User: The target is the replication initiation protein from Enterobacteriaceae.

Target sequence: MIIQDNNTIEIFKNQLPVKPYCSNNLENGLSIRNKNKALEMLYLQANQPAIQTCLLFDLDENNAFYKFEDVGLPVPTFITKSPESGRCHYGYMLKAGVCKTQHARLKPLKYAAAVEAGIARKLASDRGYAGLITKNPLHEHWSPYWSGADLYEL

Starting minibinder: NDDDDEDEEDKELRAIFALMLLLQKGATASKIRALIKKNKMSPEQILDAAKFILIKKGKNDEADELIEIFDKNGLSVDEQLDLLVEFGLIKPDQ

Backbone model:
């Protein structure tokens, strides 16, 4: 395995919640674990409740790894894929997070959602996916790909 | 030392996230009420979760309307739940 030591992966780890929701089997529900334990799990909460730092998409198409290229989108910061089907989650990490709580300006939240909707339409990704739980992009089960792209501006 | 308590803000944020999870899947009013009671959630916290889910679903006008109604203070928990049902975020109890 080639070890990629890149700043983006460390940013991802640092931006995780202190105690993320996580699971090894979504049918059994979610648990709350410290960050180190959650990083060993198949699924985790990537975005803090108060701040959205990643745009996440669930592509239900088989072998969807290259869909972004087919539809003219920038390369995701990370891609995870199911071993048998090749169905993917895409992640676009943001340079500046979007505040979700009451004191936040509502306009940035609506703008981020509009960008997400536009990307989801191009990808034909799952419109019901709110990006609350995602395939862990640091778990080898998903054969994760980290592109090395700079963090994205909305 | 290892006597770290999760601070009150972290607990509030986790409660808001838990509510987002339930709203995303359209849980029943009883399940939402139990969460609100367990975590002593304020109307502001409930609104934060609800407006996020509405906005992610592309329902910006509904989010604006819900914010305005919640800004009319004095909503009971029952009134808040009735609004969440009306806006399609939760199911009524059967």
């Amino acid at each position: 395995m080639i070890i990629q030591d890149n700043n983006t992966i460390e940013i991802f780890k640092n931006q995780l919640p202190v105690k993320p929701y996580c699971s090894n089997n979504l049918e059994n529900g979610l648990s709350i674990r410290n960050k180190n334990k959650a990083l060993e799990m198949l699924y985790l909460q990537a975005n803090q409740p108060a701040i959205q730092t990643c745009l996440l998409f669930d592509l239900d198409e088989n072998n969807a790894f290259y869909k972004f290229e087919d539809v003219g989108l920038p390369v995701p910061t990370f891609i995870t894929k199911s071993p048998e089907s090749g169905r993917c989650h895409y992640g676009y990490m943001l340079k500046a997070g979007v505040c979700k709580t009451q004191h936040a300006r509502l306009k940035p939240l609506k703008y981020a959602a509009a960008v997400e909707a536009g990307i989801a339409r191009k990808l034909a990704s799952d419109r019901g996916y709110a990006g609350l739980i995602t395939k862990n992009p640091l778990h080898e089960h998903w054969s994760p790909y980290w592109s090395g792209a700079d963090l994205y501006e909305l | 030392n290892d006597d770290d308590d999760e601070d009150e803000e972290d607990k509030e944020l986790r409660a808001i996230f838990a509510l987002m999870l339930l709203l995303q899947k359209g849980a029943t009013a009883s399940k939402i009420r139990a969460l609100i009671k367990k975590n002593k959630m304020s109307p502001e916290q409930i609104l934060d979760a609800a407006k996020f889910i509405l906005i992610k679903k592309g329902k910006n006008d509904e989010a604006d309307e819900l914010i305005e109604i919640f800004d009319k203070n004095g909503l009971s928990v029952d009134e808040q739940l009735d609004l969440l049902v009306e806006f399609g975020l939760i199911k009524p109890d059967q």

Expert: All structures and effects on binding here come from prediction, so they are presumably reasonable guesses rather than measurements.

User: Do M20E and K56N together strengthen the binder's predicted hold on the target?

Expert: No, predicted binding stays roughly where it is, so the starting design is kept. On binder helix 1, M20 lies against target L132, whereas E20 forms a salt bridge with target K100. On helix 3, K56 gives up its salt bridge to target E116 and hydrogen bond to target Q52, and N56 rests on target A130. A gain and a loss may be cancelling.

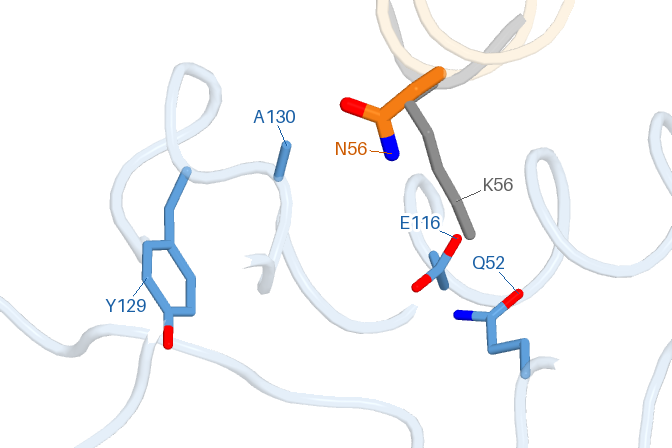
K56N near target Q52, E116 and A130, with the old side chain gray, the new one orange and target residues blue. The close-ups each come from a single predicted structure, whose polar contacts are dashed; a bond that most other predictions lack is treated as absent in the text.

User: Does F52K leave binding intact?

Expert: No, it is predicted to impair binding and is dropped. F52, on binder helix 3, leans against target K100. The lysine keeps that contact and hydrogen bonds to the K100 backbone, but binder D48 loses touch with target T101. Replacing a ring with a positive charge beside another lysine probably costs more than the bond returns.

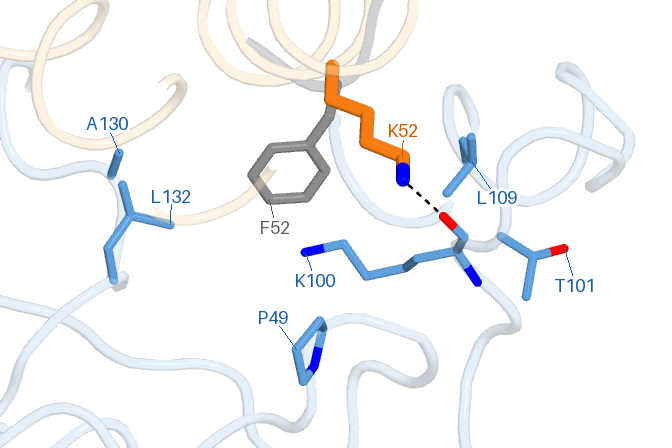
F52K with target K100, T101, L109 and L132.

User: With R14N, would the binder hold on more firmly?

Expert: Yes, more firmly in the prediction, making this the best design so far. On binder helix 1, R14 lies against target Y21 and I32. N14 keeps the I32 contact and gains a hydrogen bond with Y21 involving the backbone. Binder F17 also reaches target I133, and binder F52 reaches target L132, though binder L13 leaves target A50. The shorter side chain may let the helix settle more snugly.

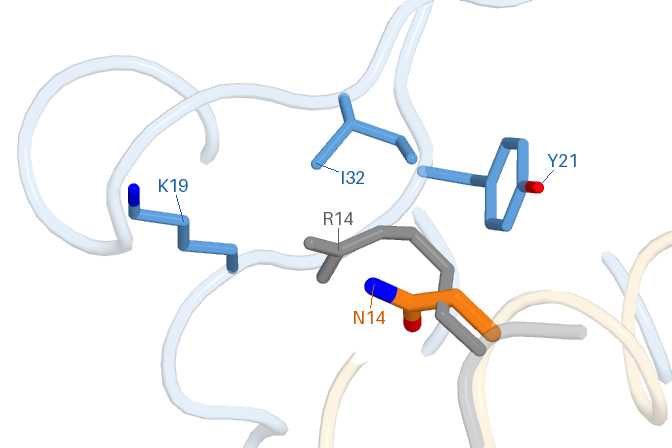
R14N beside target K19, Y21 and I32.

User: Evaluate F17Y: better binder, worse binder, or equivalent?

Expert: Equivalent, as modelled, so F17 stays for now. This helix 1 ring sits among target Y21, Q45, P49, L132 and I133. Tyrosine keeps all but I133, and hydrogen bonds to the L132 backbone. The site appears to accommodate a hydroxyl without clearly rewarding it.

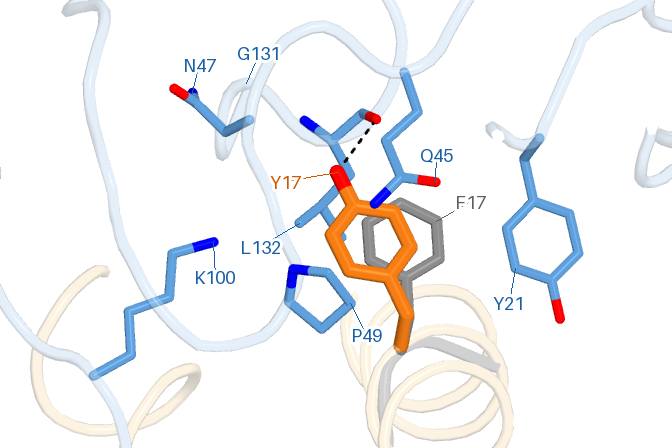
F17Y among target Y21, Q45, P49 and L132.

User: Are E6P and A18V together expected to increase affinity?

Expert: No, a decrease is expected, and neither is kept. Both lie on binder helix 1. E6 has a salt bridge with target K19, while proline makes no lasting contact. V18 presses on target Y21, which alanine only grazes, but binder N14 loses its hold on target Y21 and I32, and binder L21 leaves target L30. The missing charge, a proline-distorted helix or crowding by valine could each be responsible.

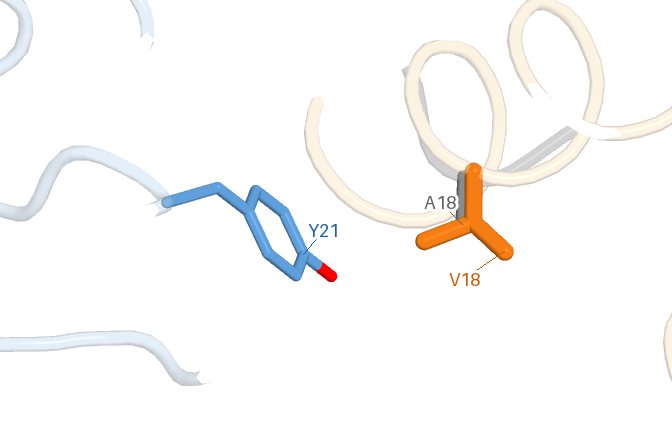
A18V next to target Y21.

User: L21V, N60L and D71Y: keep or toss, binding-wise?

Expert: Toss; predicted binding worsens. On binder helix 1, L21 nestles against target L30 and L132, which the shorter valine scarcely reaches. On helix 4, L60 touches target K110 as asparagine does, and Y71 gains packing and a hydrogen bond with target H103. Meanwhile, binder F52 and I55 lose target L109 and K110, respectively. Thinner hydrophobic packing is a plausible cause, though no substitution is isolated.

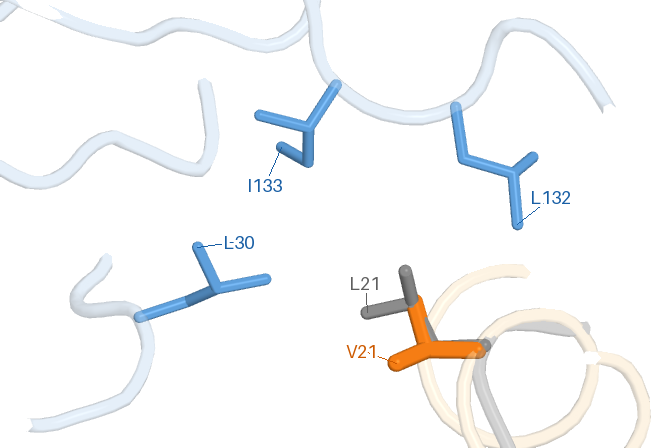
L21V facing target L30, L132 and I133.

User: Do D48E and K56R strengthen the hold?

Expert: No, modelled binding gets weaker, so both are discarded. On binder helix 3, D48 rests on target T101, while the longer glutamate only skims that loop. R56 preserves the salt bridge to target E116 and trades the hydrogen bond with target Q52 for bonds to the backbone of target Y129 and A130. Binder F52 loses target L132. Even these chemically conservative changes may disturb the fit of the helix.

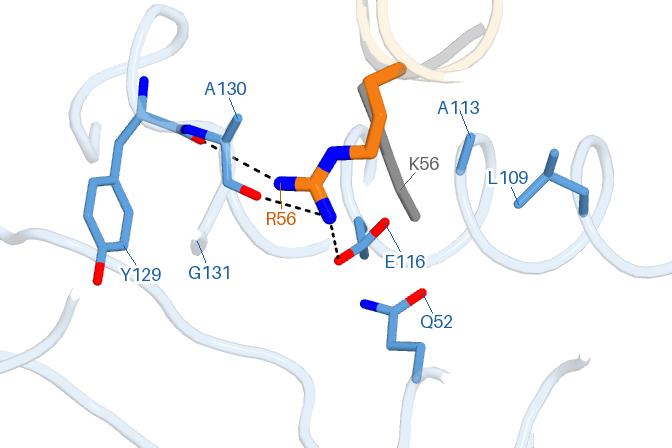
K56R with target Q52, E116, Y129 and A130.

User: Does binding survive F17I with K51G?

Expert: No, it is predicted to suffer badly, and the pair is rejected. The binder can no longer be placed reliably, so new contacts are unknown. Isoleucine removes the helix 1 ring that fits among target Y21, P49 and L132. Glycine replaces a helix 3 lysine that touches target L106 and hydrogen bonds to the target Q102 backbone. Losing the ring could undo the interface, and glycine could also loosen its helix.

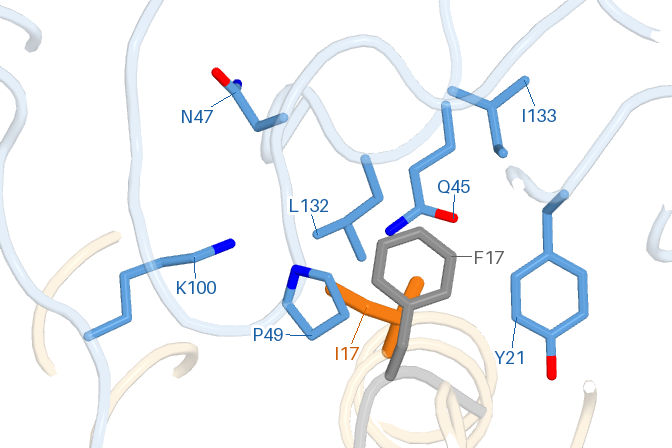
F17I at the site lined by target Y21, Q45, P49, L132 and I133.

User: Would N14Y plus F52V give a firmer grip?

Expert: No, the predicted grip is less firm, and the best design so far stands. Binder Y14 retains asparagine's contacts with target Y21 and I32, adding packing and a hydrogen bond at target K19. Binder V52 still touches target K100 but falls short of target L109 and L132, and binder K51 and K56 lose some packing too. The smaller residue at 52 may outweigh the added contacts, or tyrosine may itself fit poorly.

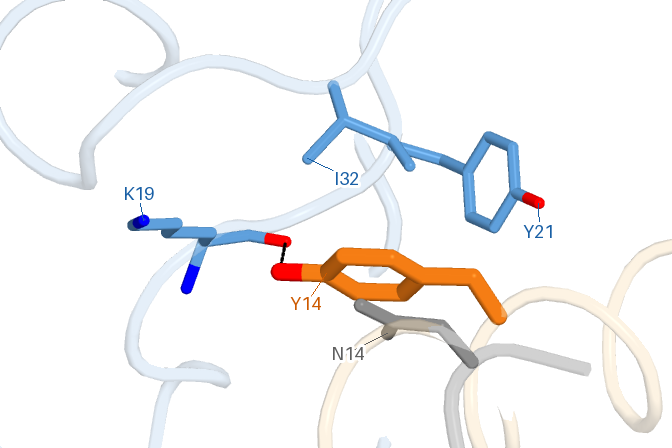
N14Y alongside target K19, Y21 and I32.

User: How does N14L alone compare: better, worse or equivalent?

Expert: A worse binder by prediction, so N14 remains. Leucine preserves the backbone hydrogen bond with target Y21 and the contact with target I32, and adds packing against Y21. These contacts don't explain the decline. Since arginine also does less well, binder position 14 may prefer a small polar residue.

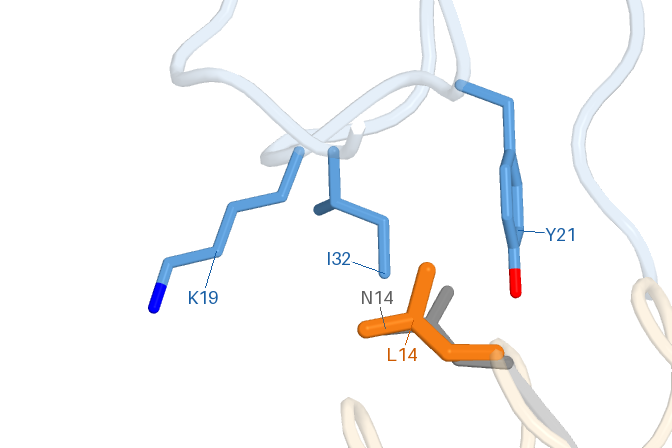
N14L with target K19, Y21 and I32.

User: Is F52Y expected to raise affinity?

Expert: No, essentially no change is expected, and it is not adopted here. The binder's tyrosine still lies against target K100 and L109, though no longer L132. This suggests that either ring serves, and that its L132 contact is dispensable.

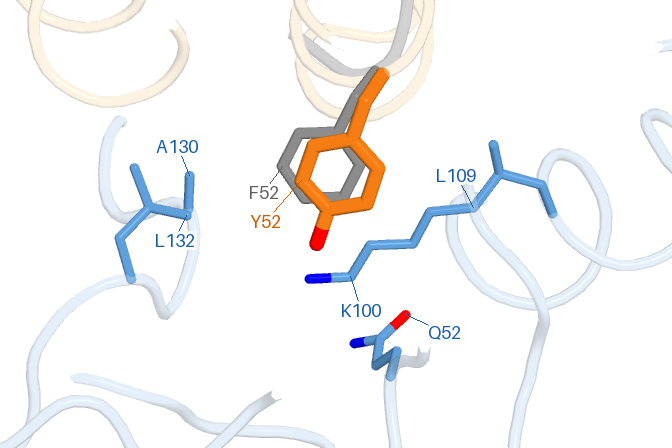
F52Y near target K100, L109 and L132.

User: Keep or toss F17L with Q24M?

Expert: Toss; predicted binding worsens sharply, with no trustworthy placement of the binder. On helix 1, Q24 touches target A130 and L132 and hydrogen bonds to the A130 backbone, a bond methionine's side chain cannot donate. Leucine removes the flat ring beside target Y21 and P49. Both designs lacking an aromatic residue at binder position 17 fare very poorly, which hints that the ring matters, although each carries another substitution.

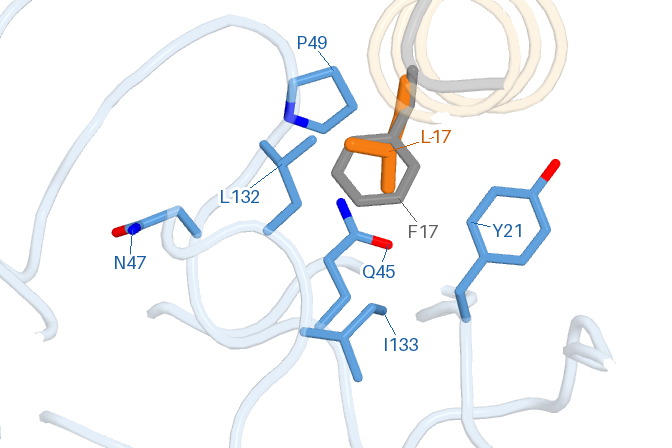
F17L at the site formed by target Y21, Q45, P49 and L132.

User: Do E6Q and K56G tighten binding?

Expert: No, computed binding weakens, and both are left behind. Binder Q6 still touches target K19 but cannot form a salt bridge. Binder G56 loses target E116 and Q52 and merely brushes target A113. Along helix 3, binder D48, K51 and F52 also lose packing. The missing charge pairs, or a helix made more flexible by glycine, could account for this.

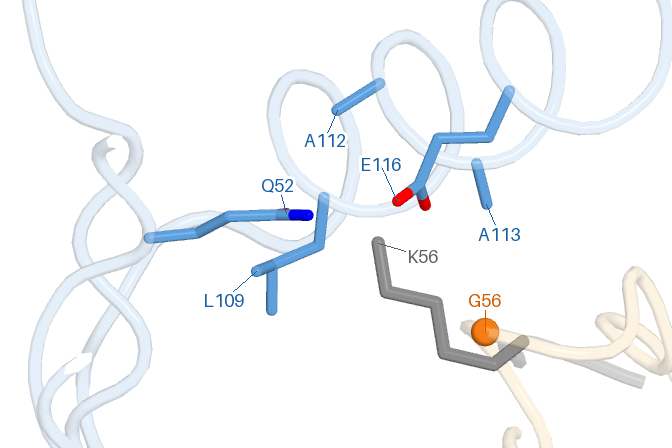
G56 and the K56 it replaces, near target Q52, A113 and E116.

User: Does K51A leave binding intact?

Expert: Yes, essentially untouched in the prediction, though with no gain K51 stays. Alanine forfeits the hydrogen bond to the target Q102 backbone and most contact with target L106. Binder I55 picks up L106, and binder D48 hydrogen bonds to target H103, perhaps compensating. The lysine thus seems dispensable, so the earlier F17I and K51G result more likely reflects the lost ring or glycine's flexibility.

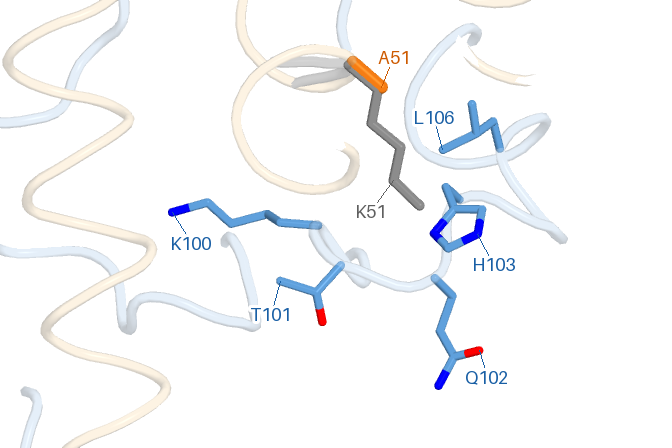
K51A beside target Q102, H103 and L106.

User: Would combining F17Y and M20E make the binder hold more firmly?

Expert: Yes, the predicted hold is firmer, and this becomes the best design so far. Binder Y17 keeps most of the ring's packing and hydrogen bonds to the target L132 backbone. A helical turn away, E20 forms a salt bridge with target K100 while still touching L132. Binder L13 regains target A50, while binder D48 and I67 lose target T101 and L106, respectively. F17Y alone is neutral, so the charge pair probably contributes, possibly in cooperation with the tyrosine.

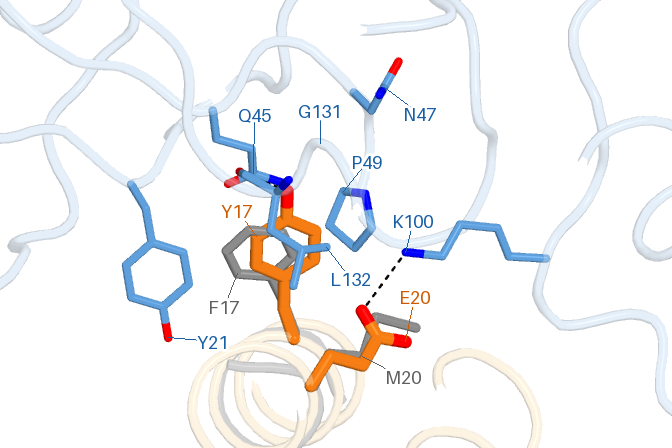
F17Y and M20E with target Y21, P49, K100 and L132.

User: Evaluate L13F with F52N: better, worse or equivalent?

Expert: Worse, as predicted, so neither carries forward. On binder helix 1, F13 keeps leucine's contacts with target P49 and A50 and extends to target T101. Binder N52 touches target K100 but loses target L109. Binder K51 gains a hydrogen bond to the K100 backbone, while binder E20 loses target L132 and binder K56 its bond to target Q52. This again suggests that position 52 favors a ring, though F13 may share the blame.

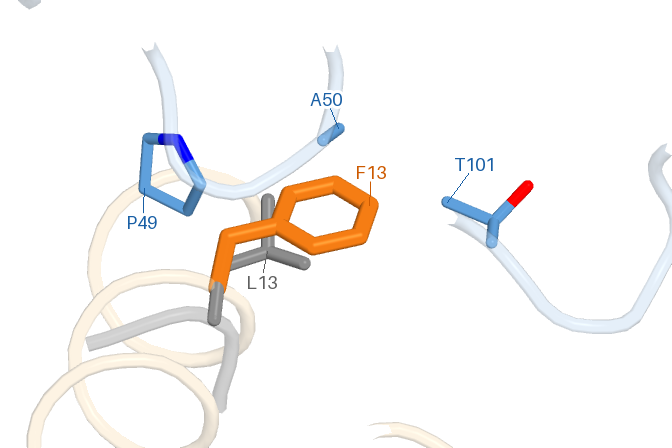
L13F against target P49, A50 and T101.

User: Are Q24H, F52Y and I67V together expected to increase affinity?

Expert: Yes, an increase is expected, and all are kept. Binder H24 stays against target A130 and L132, moving its hydrogen bond from the A130 backbone to that of target G128. Binder Y52 preserves the contacts with target K100 and L109. On helix 4, I67 hardly meets target L106, whereas V67 rests on target H103, as binder L47 now does. Binder N14 and Y17 gain packing on target Y21 and Q48, respectively, while binder L13 leaves target A50. F52Y is neutral in an earlier design, so H24 or V67 may matter more, but neither is tested alone.

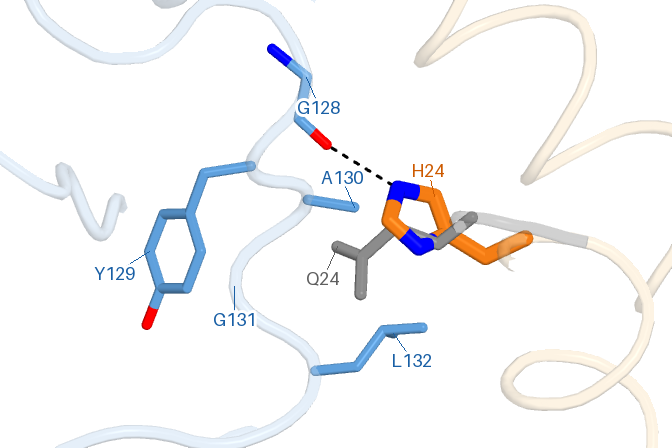
Q24H along target G128, A130 and L132.

User: Which design is best overall, and what does this target want from a binder?

Expert: The best carries R14N, F17Y, M20E, Q24H, F52Y and I67V. It is predicted to bind far better than the starting design, with a confidently modelled interface.

Final sequence: NDDDDEDEEDKELNAIYALELLLHKGATASKIRALIKKNKMSPEQILDAAKYILIKKGKNDEADELVEIFDKNGLSVDEQLDLLVEFGLIKPDQ

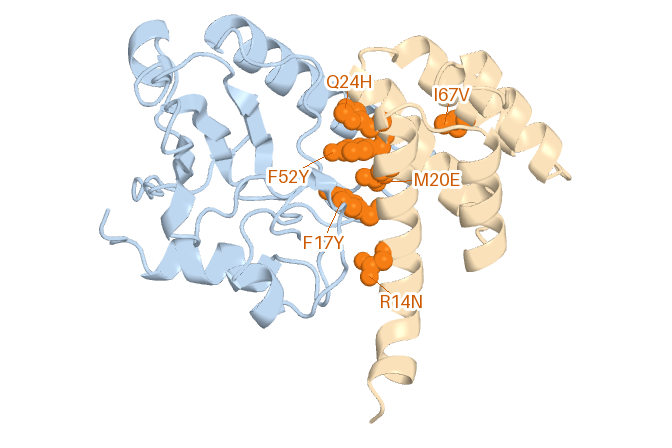
The final complex, with the target pale blue, the binder pale orange and side chains that differ from the start as orange spheres.

On binder helix 1, the predictions favor an aromatic ring at 17 among target Y21, P49 and L132, and the small polar asparagine at 14 beside target Y21 and I32. Alongside Y17, they favor glutamate at 20 opposite target K100. The best design also has leucine at 21 reaching target L30 and L132, and a hydrogen bond donor at 24 facing the backbone of the target's G128 loop.

On binder helix 3, they favor phenylalanine or tyrosine at 52 against target K100 and L109, with I55 covering the adjacent target helix. Salt bridges from binder K56 to target E116 and binder D64 to target K110 persist in the best design, though neither is tested alone. Binder position 51 tolerates alanine.

The predictions disfavor lysine at binder position 52 and leucine or arginine at 14. Less certainly, because these come with other substitutions, they argue against losing the ring at 17, shrinking 21 or 52, and putting glycine or proline into the contacting helices.